# Side-chain changes in a minibinder against a Fulvivirga protein

The target is a pyridoxamine 5'-phosphate oxidase family protein from Fulvivirga.

Target sequence: MLGKLNSFQCERLFLSETYGRLGCHSEDRTYVIPVSYVYSDGKIYGYTIEGLKIEMMRKNPKVCIQVDHIEDLAHWQSVIAWGEFRELKGKEADDAIHLLTNRLHPFRNSSTSRPKHGLERVQESYSPNSRMIAYEITISEMTGRFEKSQ

Starting binder sequence: DYSGATTEAEAKAALAKAAKGPLRFLVYLFEAVGENPRFSPDFKKKFGREVVAAAVRNKDRYSESDKKLHYRQFAKAADGLGLSKAEVEAMLAQ

Structure prediction before any mutation:
Amino acid sequence: MLGKLNSFQCERLFLSETYGRLGCHSEDRTYVIPVSYVYSDGKIYGYTIEGLKIEMMRKNPKVCIQVDHIEDLAHWQSVIAWGEFRELKGKEADDAIHLLTNRLHPFRNSSTSRPKHGLERVQESYSPNSRMIAYEITISEMTGRFEKSQ
Amino acid sequence: DYSGATTEAEAKAALAKAAKGPLRFLVYLFEAVGENPRFSPDFKKKFGREVVAAAVRNKDRYSESDKKLHYRQFAKAADGLGLSKAEVEAMLAQ
Repeated sequence: MLGKLNSFQCERLFLSETYGRLGCHSEDRTYVIPVSYVYSDGKIYGYTIEGLKIEMMRKNPKVCIQVDHIEDLAHWQSVIAWGEFRELKGKEADDAIHLLTNRLHPFRNSSTSRPKHGLERVQESYSPNSRMIAYEITISEMTGRFEKSQ
Repeated sequence: DYSGATTEAEAKAALAKAAKGPLRFLVYLFEAVGENPRFSPDFKKKFGREVVAAAVRNKDRYSESDKKLHYRQFAKAADGLGLSKAEVEAMLAQ
């Protein structure tokens, strides 16, 4: 059956996933880019390299983020959230990076089949002088849809 | 827990708990009761108003961003409780 996710189900999907697609728009250009994130209390936190998407979001902070869980064509969930980008600095940036690191640490425990993963490996790939940007998206609206067999 | 209630008494107990917590818990309870066919239409409408009233009474505990997000979620879920969007929005504006 096809349906709509309620607000609780939308939050659960954001909480369970760690990767999504960030949509931004500036100067007649629309970009959709894969991102790692953590969801907490109506906010999305991310940590990424300086570049075009950050420049675009500085110019136009109205963004969306989409996450999904897809098993097959008949079993999937998808949520899109609209919100406002804000670049984080100082303690706010440190706190966001801590949330991102803690989200990924549970998947490194010896009892899982996931030996290594996203954020810590990404951080290890960048030089100490890389321009890494921590950011938040304050969500103002979200919608979700699903399909499942009866 | 936001959606375990199956009786009117359980729903009212869940409201008392959710009213002490973050605004999103009131939204989840509102949705859960509205979506549960075991509750009568009359109970859904009355309870829906009670949940929104609890959100209004507690509004000073909530951030402006939480209110912006979750007030929209109340409005979207209103039909499930037998309430109109406009009625829910009017209550939240108090």

All structures and outcomes here come from computational prediction, and none has been measured in a laboratory.

## Step 1

Three changes are made to the starting binder: Y to Q at position 28, S to A at 65 and R to A at 72. Predicted affinity falls sharply, and the starting design remains the parent.

In the parent, Y28 on helix 2 lies against target S7, F8 and E11 and hydrogen-bonds to E11. On helix 4, S65 grazes target T138 and I139, while R72 hydrogen-bonds to the backbone of target S140. The variant cannot be placed reliably, and no single change can be blamed.

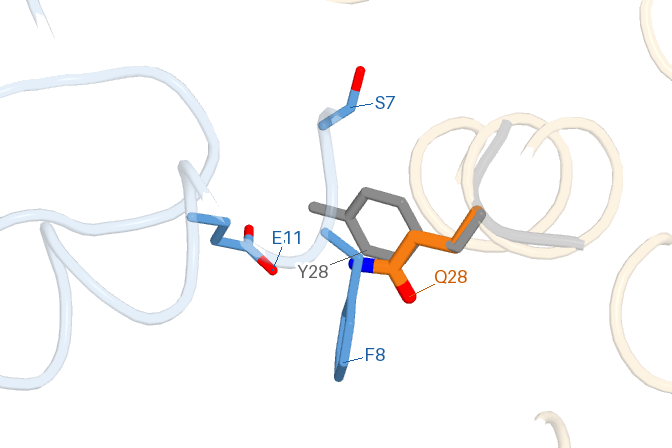
Y to Q at position 28, overlaid on the parent's pose, with the old side chain gray, the new one orange and target S7, F8 and E11 blue. In every panel, a dashed line is a polar contact in that particular model; the discussion ignores those that don't recur across predictions.

## Step 2

Helix 1 receives A to E at positions 9 and 16, and helix 5 receives M to L at 91. Predicted binding is essentially unchanged, so the parent stays. None of these positions touches the target consistently before or after, which probably explains their tolerance.

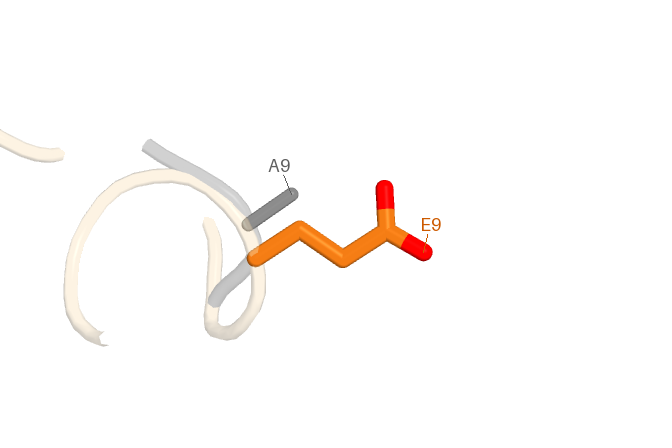
A to E at position 9, with no target residue near enough to draw.

## Step 3

The only change is A to L at position 5, in the binder's opening loop. Predicted affinity rises, and this variant becomes the parent.

Neither side chain holds a contact with the target. Elsewhere, binder D1 settles against target F8, while binder R24 loses its salt bridge to target E11 and binder Q73 its packing against target S7. These shifts do not clearly explain the gain.

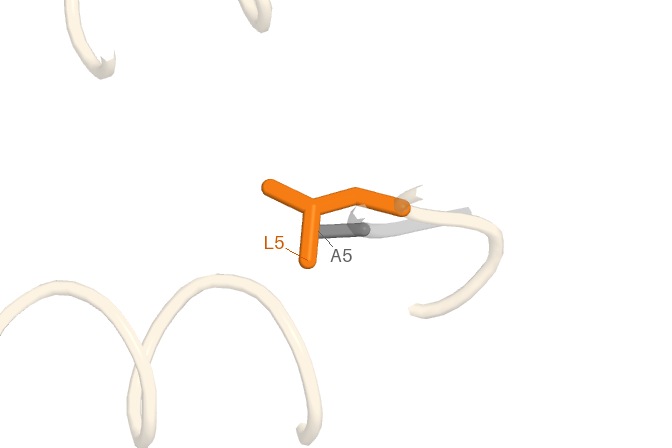
A to L at position 5, with no target residue in drawing range.

## Step 4

This step combines E to D at position 31, D to Q at 66 and L to F at 69. Predicted binding is far weaker, and the changes are dropped.

The parent's E31, on helix 2, hydrogen-bonds to both the backbone and side chain of target S7. On helix 4, L69 rests on target I139, S140 and E141, and D66 brushes target D41. Aspartate may be too short or phenylalanine too bulky, but the variant yields no dependable complex to examine.

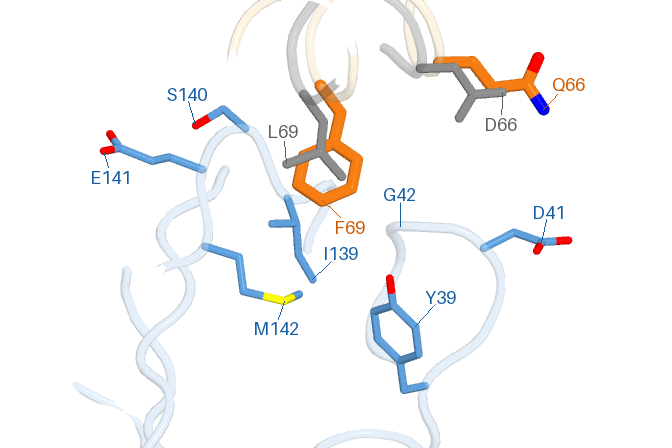
L to F at position 69 and D to Q at 66, near target D41, I139, S140 and E141.

## Step 5

E to Q at position 31 is tried alone. Predicted affinity falls steeply, so glutamate stays.

Binder E31 sits against target N6 and S7 at the start of a helix, where exposed backbone NH groups favor a negative charge. Glutamine has similar reach but is neutral, and with it the binder's placement becomes uncertain. The carboxylate itself therefore seems to matter.

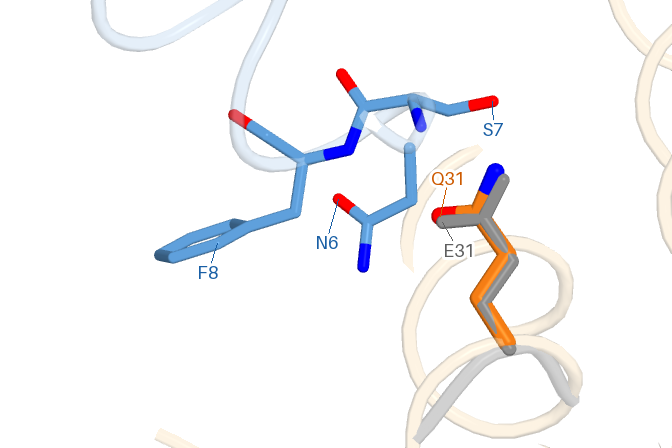
E to Q at position 31, overlaid on the parent's pose beside target N6, S7 and F8.

## Step 6

The changes are D to L at position 1, E to N at 35 and K to S at 76. Predicted binding is much weaker, and the parent is retained.

Binder L1 keeps the contact with target F8. On helix 2, N35 only skims target N6, to which E35 hydrogen-bonds. On helix 4, S76 loses the lysine's salt bridge to target E141 and its hydrogen bond to the target M142 backbone. The shorter side chains may weaken both patches together, though their effects are not separated.

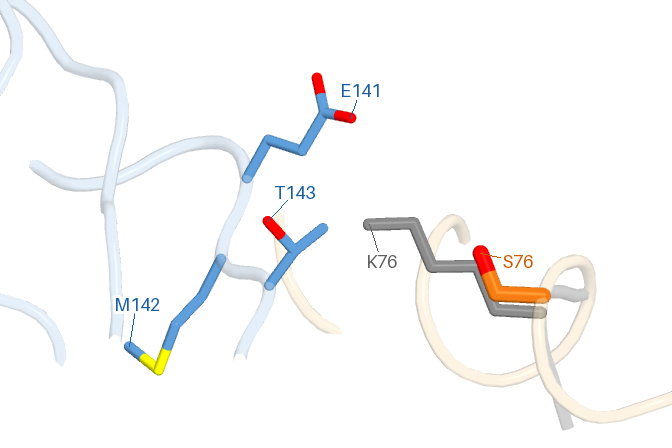
K to S at position 76, with target E141, M142 and T143.

## Step 7

E to S at position 35 accompanies D to N at 66 and R to K at 72. Predicted affinity holds about level, and the parent stays.

Binder S35 lets go of target N6, but binder N66 gains a hydrogen bond to target D41. Binder K72 preserves the salt bridge to target E141, although the backbone hydrogen bonds made by positions 72 and 76 disappear. Binder R24 again pairs with target E11. Gains may offset losses, and E35 appears dispensable in this setting.

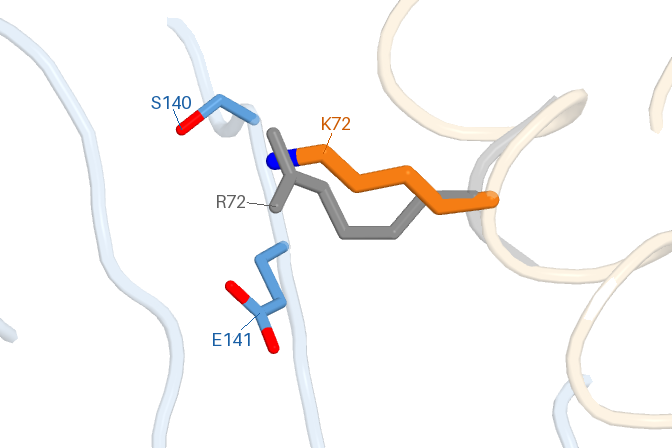
R to K at position 72, with target S140 and E141.

## Step 8

Next come Y to N at position 28, E to S at 35 and L to E at 69. Predicted affinity falls a long way, and nothing is kept.

No trustworthy bound arrangement emerges. Since S35 is tolerated in step 7, the other changes are likelier causes: asparagine lacks the ring that covers target S7 and F8, and glutamate puts a negative charge where leucine meets target I139 and E141.

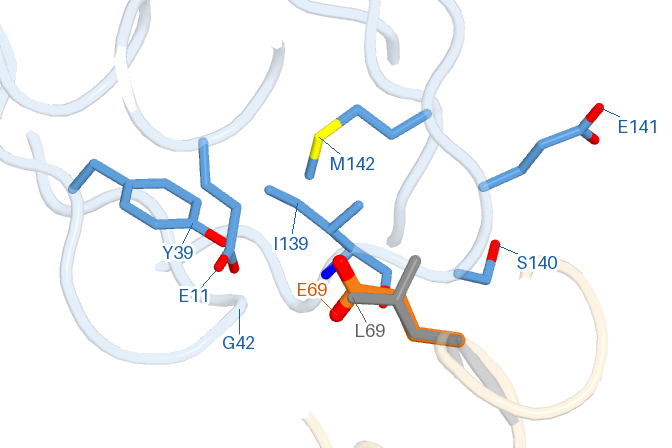
L to E at position 69, overlaid on the parent's pose near target I139, S140 and E141.

## Step 9

Helix 2 takes V to I at position 27, Y to H at 28 and E to S at 31. Predicted binding is far weaker, leaving the parent in place.

Binder V27 has only a glancing contact with target S7, whereas Y28 and E31 hydrogen-bond to target E11 and S7, respectively. Histidine and serine may fall short of those partners, although the variant's geometry is too uncertain to confirm this.

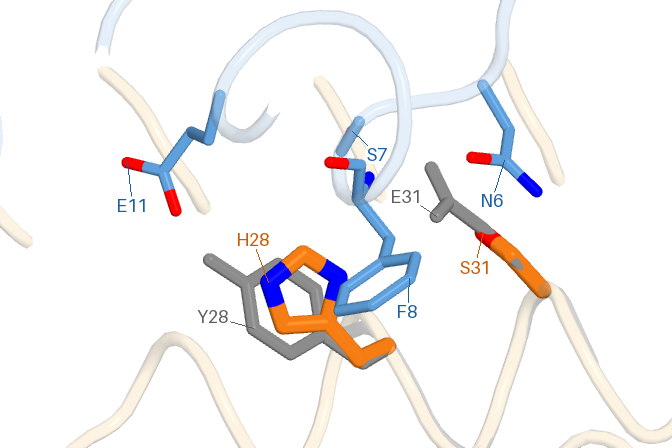
Y to H at position 28 and E to S at 31, overlaid on the parent's pose with target N6, S7, F8 and E11.

## Step 10

Y to D at position 28 joins D to A at 66 and L to Y at 69. Predicted affinity falls heavily, and the variant is discarded.

The complex cannot be modelled with confidence. Binder D28 would replace a hydrogen-bond donor with a like charge beside target E11, and binder Y69 might crowd the target strand at I139 to E141. Position 66 has only a faint contact with target D41 to lose.

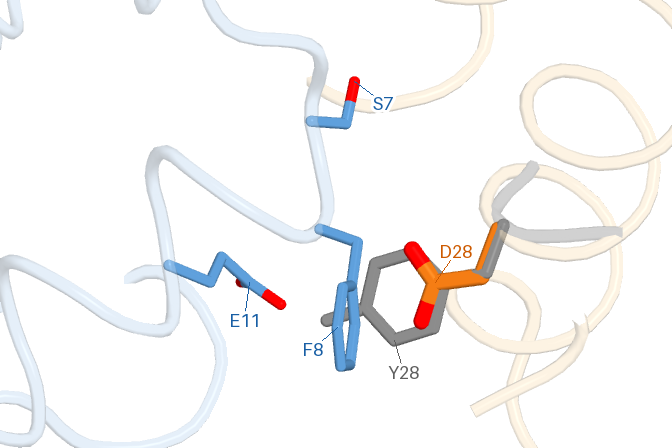
Y to D at position 28, overlaid on the parent's pose by target S7, F8 and E11.

## Step 11

With R to A at position 24, E to K at 35 and R to Q at 72, predicted binding is much weaker. The parent stands.

Its R24, on helix 2, forms a salt bridge with target D41, as its R72 does with target E141, while its E35 hydrogen-bonds to target N6. Removing both arginines from this acidic surface plausibly contributes, but the variant has no reliable placement.

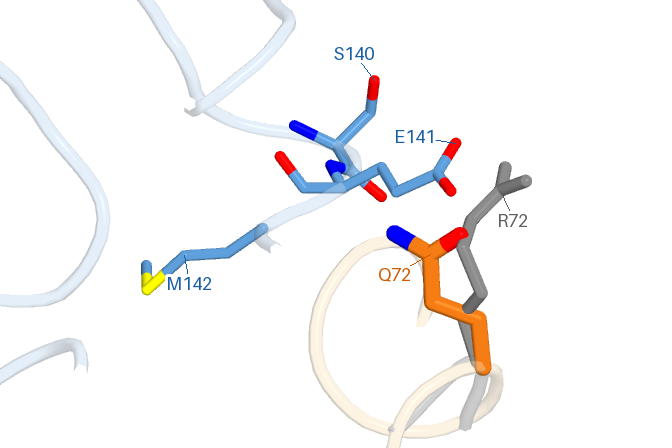
R to Q at position 72, overlaid on the parent's pose with target S140, E141 and M142.

## Step 12

The variant carries Y to Q at position 28, E to D at 31 and Q to E at 73. Predicted affinity falls sharply, and all three are dropped.

Each original residue contacts target S7, with Q73 hydrogen-bonding to it from helix 4. Disturbing them together may explain why no convincing complex is predicted.

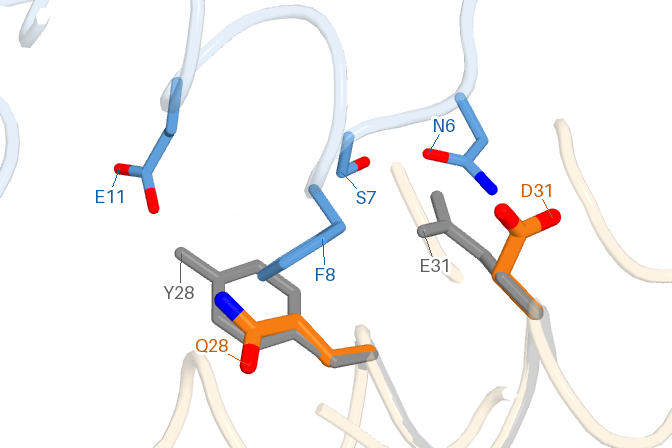
E to D at position 31 and Y to Q at 28, overlaid on the parent's pose near target N6, S7, F8 and E11.

## Step 13

Here the changes are D to K at position 1, S to D at 65 and R to Y at 72. Predicted binding is comparable to that of the parent, which is retained.

Binder K1 still meets target F8, and binder D65 gains a salt bridge to target K43 and packing against T138. Binder Y72 lies against target E141 and hydrogen-bonds to the target backbone at M142 instead of S140. Positions 72 and 76 both lose their salt bridges to target E141, perhaps cancelling the gains.

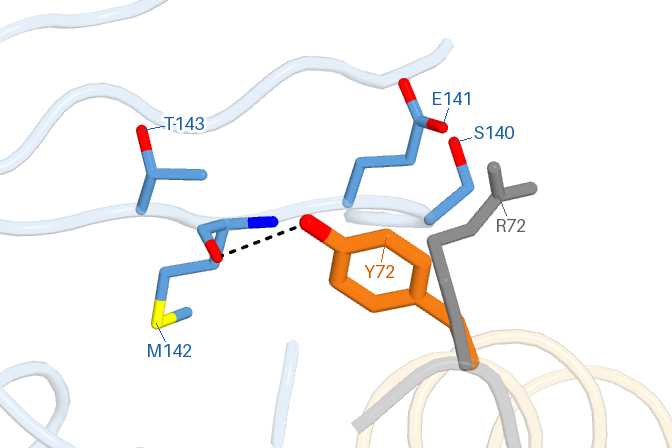
R to Y at position 72, with target S140, E141, M142 and T143.

## Step 14

E to N at position 31 is combined with D to T at 66 and K to H at 76. Predicted binding is far weaker, and the parent stays.

The variant's contacts cannot be assigned reliably. Asparagine lacks both the charge and reach that glutamate offers target S7, a likely cause given step 5. The changes beside target D41 and E141 could also contribute.

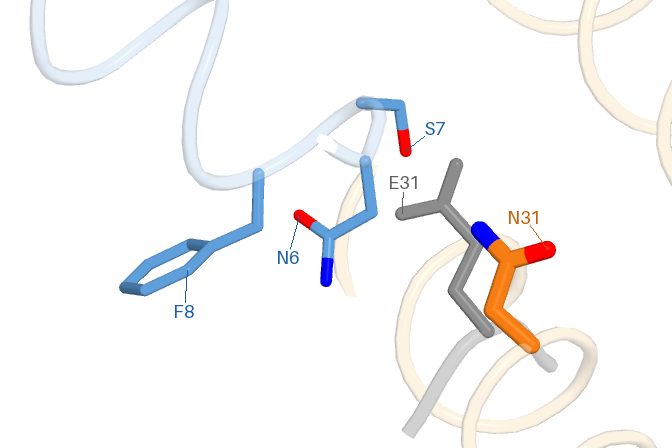
E to N at position 31, with target N6, S7 and F8.

## Step 15

This step makes H to R at position 70, K to N at 76 and G to N at 82. Predicted affinity rises greatly, and the variant becomes the parent.

On helix 4, H70 has no lasting target contact, whereas R70 forms salt bridges with both target E11 and D41. Its long, cationic side chain suits this pair of acids. Binder N76 gives up the lysine's contacts with target E141 and M142, and loop position 82 stays off the interface. R70 is the likeliest contributor, although this step does not isolate it.

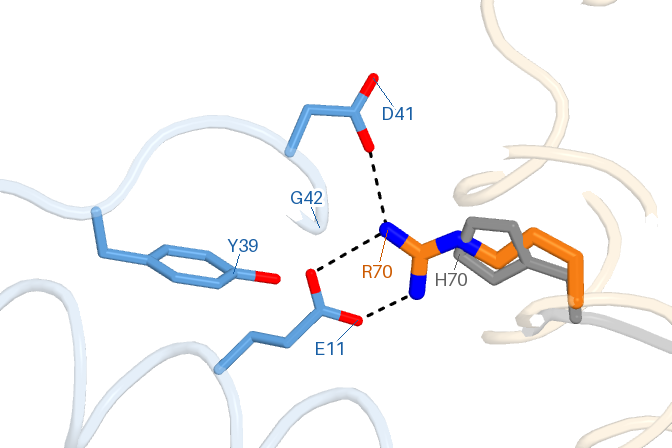
H to R at position 70, with target E11, Y39, D41 and G42.

## Step 16

The single change is R to M at position 70. Predicted binding is weaker, so arginine stays.

Methionine is long but uncharged, and the salt bridges to target E11 and D41 vanish. New hydrogen bonds from binder Q73 and N76 to the target M142 backbone and E141 apparently do not compensate. As neither histidine nor methionine engages the target here, positive charge combined with reach seems important.

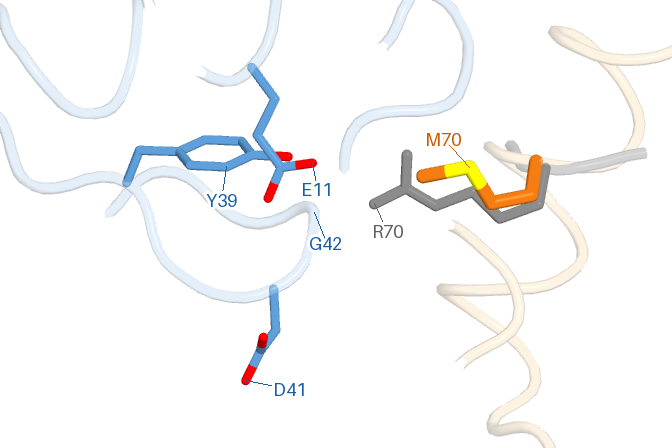
R to M at position 70, with target E11, Y39, D41 and G42.

## Step 17

Y to M at position 28 is made alone. Predicted affinity falls steeply, and tyrosine is kept.

Binder M28 still touches target F8, but loses the packing against target S7 and E11 and the hydrogen bond to E11. Binder D1 also leaves target F8, and binder Q73 stops hydrogen-bonding to target S7. Hydrophobicity alone seems a poor substitute for a flat ring tipped with a hydroxyl.

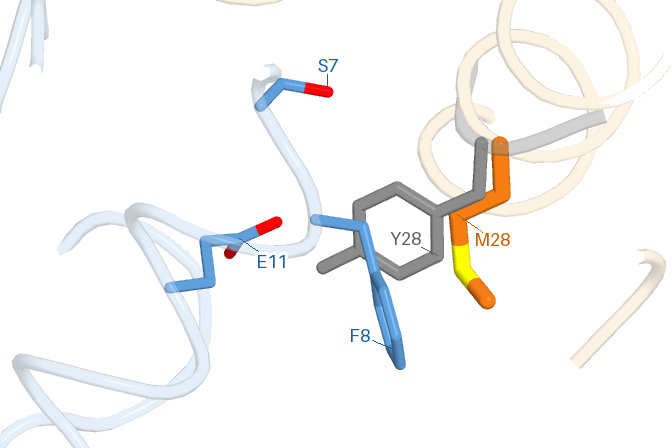
Y to M at position 28, with target S7, F8 and E11.

## What the target asks of a binder

The best design comes from step 15, with predicted binding far stronger than at the start. It carries A to L at position 5, H to R at 70, K to N at 76 and G to N at 82.

Final sequence: DYSGLTTEAEAKAALAKAAKGPLRFLVYLFEAVGENPRFSPDFKKKFGREVVAAAVRNKDRYSESDKKLRYRQFANAADGLNLSKAEVEAMLAQ

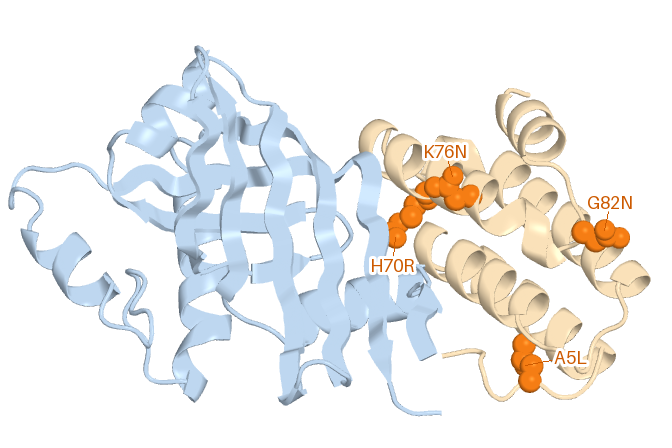
The final complex, with the target pale blue, the binder pale orange and side chains that differ from the start as orange spheres.

The predictions favor an interface carried by binder helices 2 and 4. Single changes most clearly support tyrosine at 28 against target S7, F8 and E11, glutamate at 31 capping the target helix at S7, and arginine at 70 bridging target E11 and D41. Leucine at 5 also helps, for no evident reason.

Combined changes suggest, less firmly, keeping leucine at 69 against target I139 to E141 and arginine at 24 beside target D41. Position 72 accepts arginine, lysine or tyrosine, each able to reach target E141, while positions 1, 35, 65, 66 and 76 tolerate replacement in some combinations.

The predictions argue against neutralizing or shortening binder E31, replacing Y28 or removing the charge at 70, and, more tentatively, against an aromatic or acidic side chain at 69.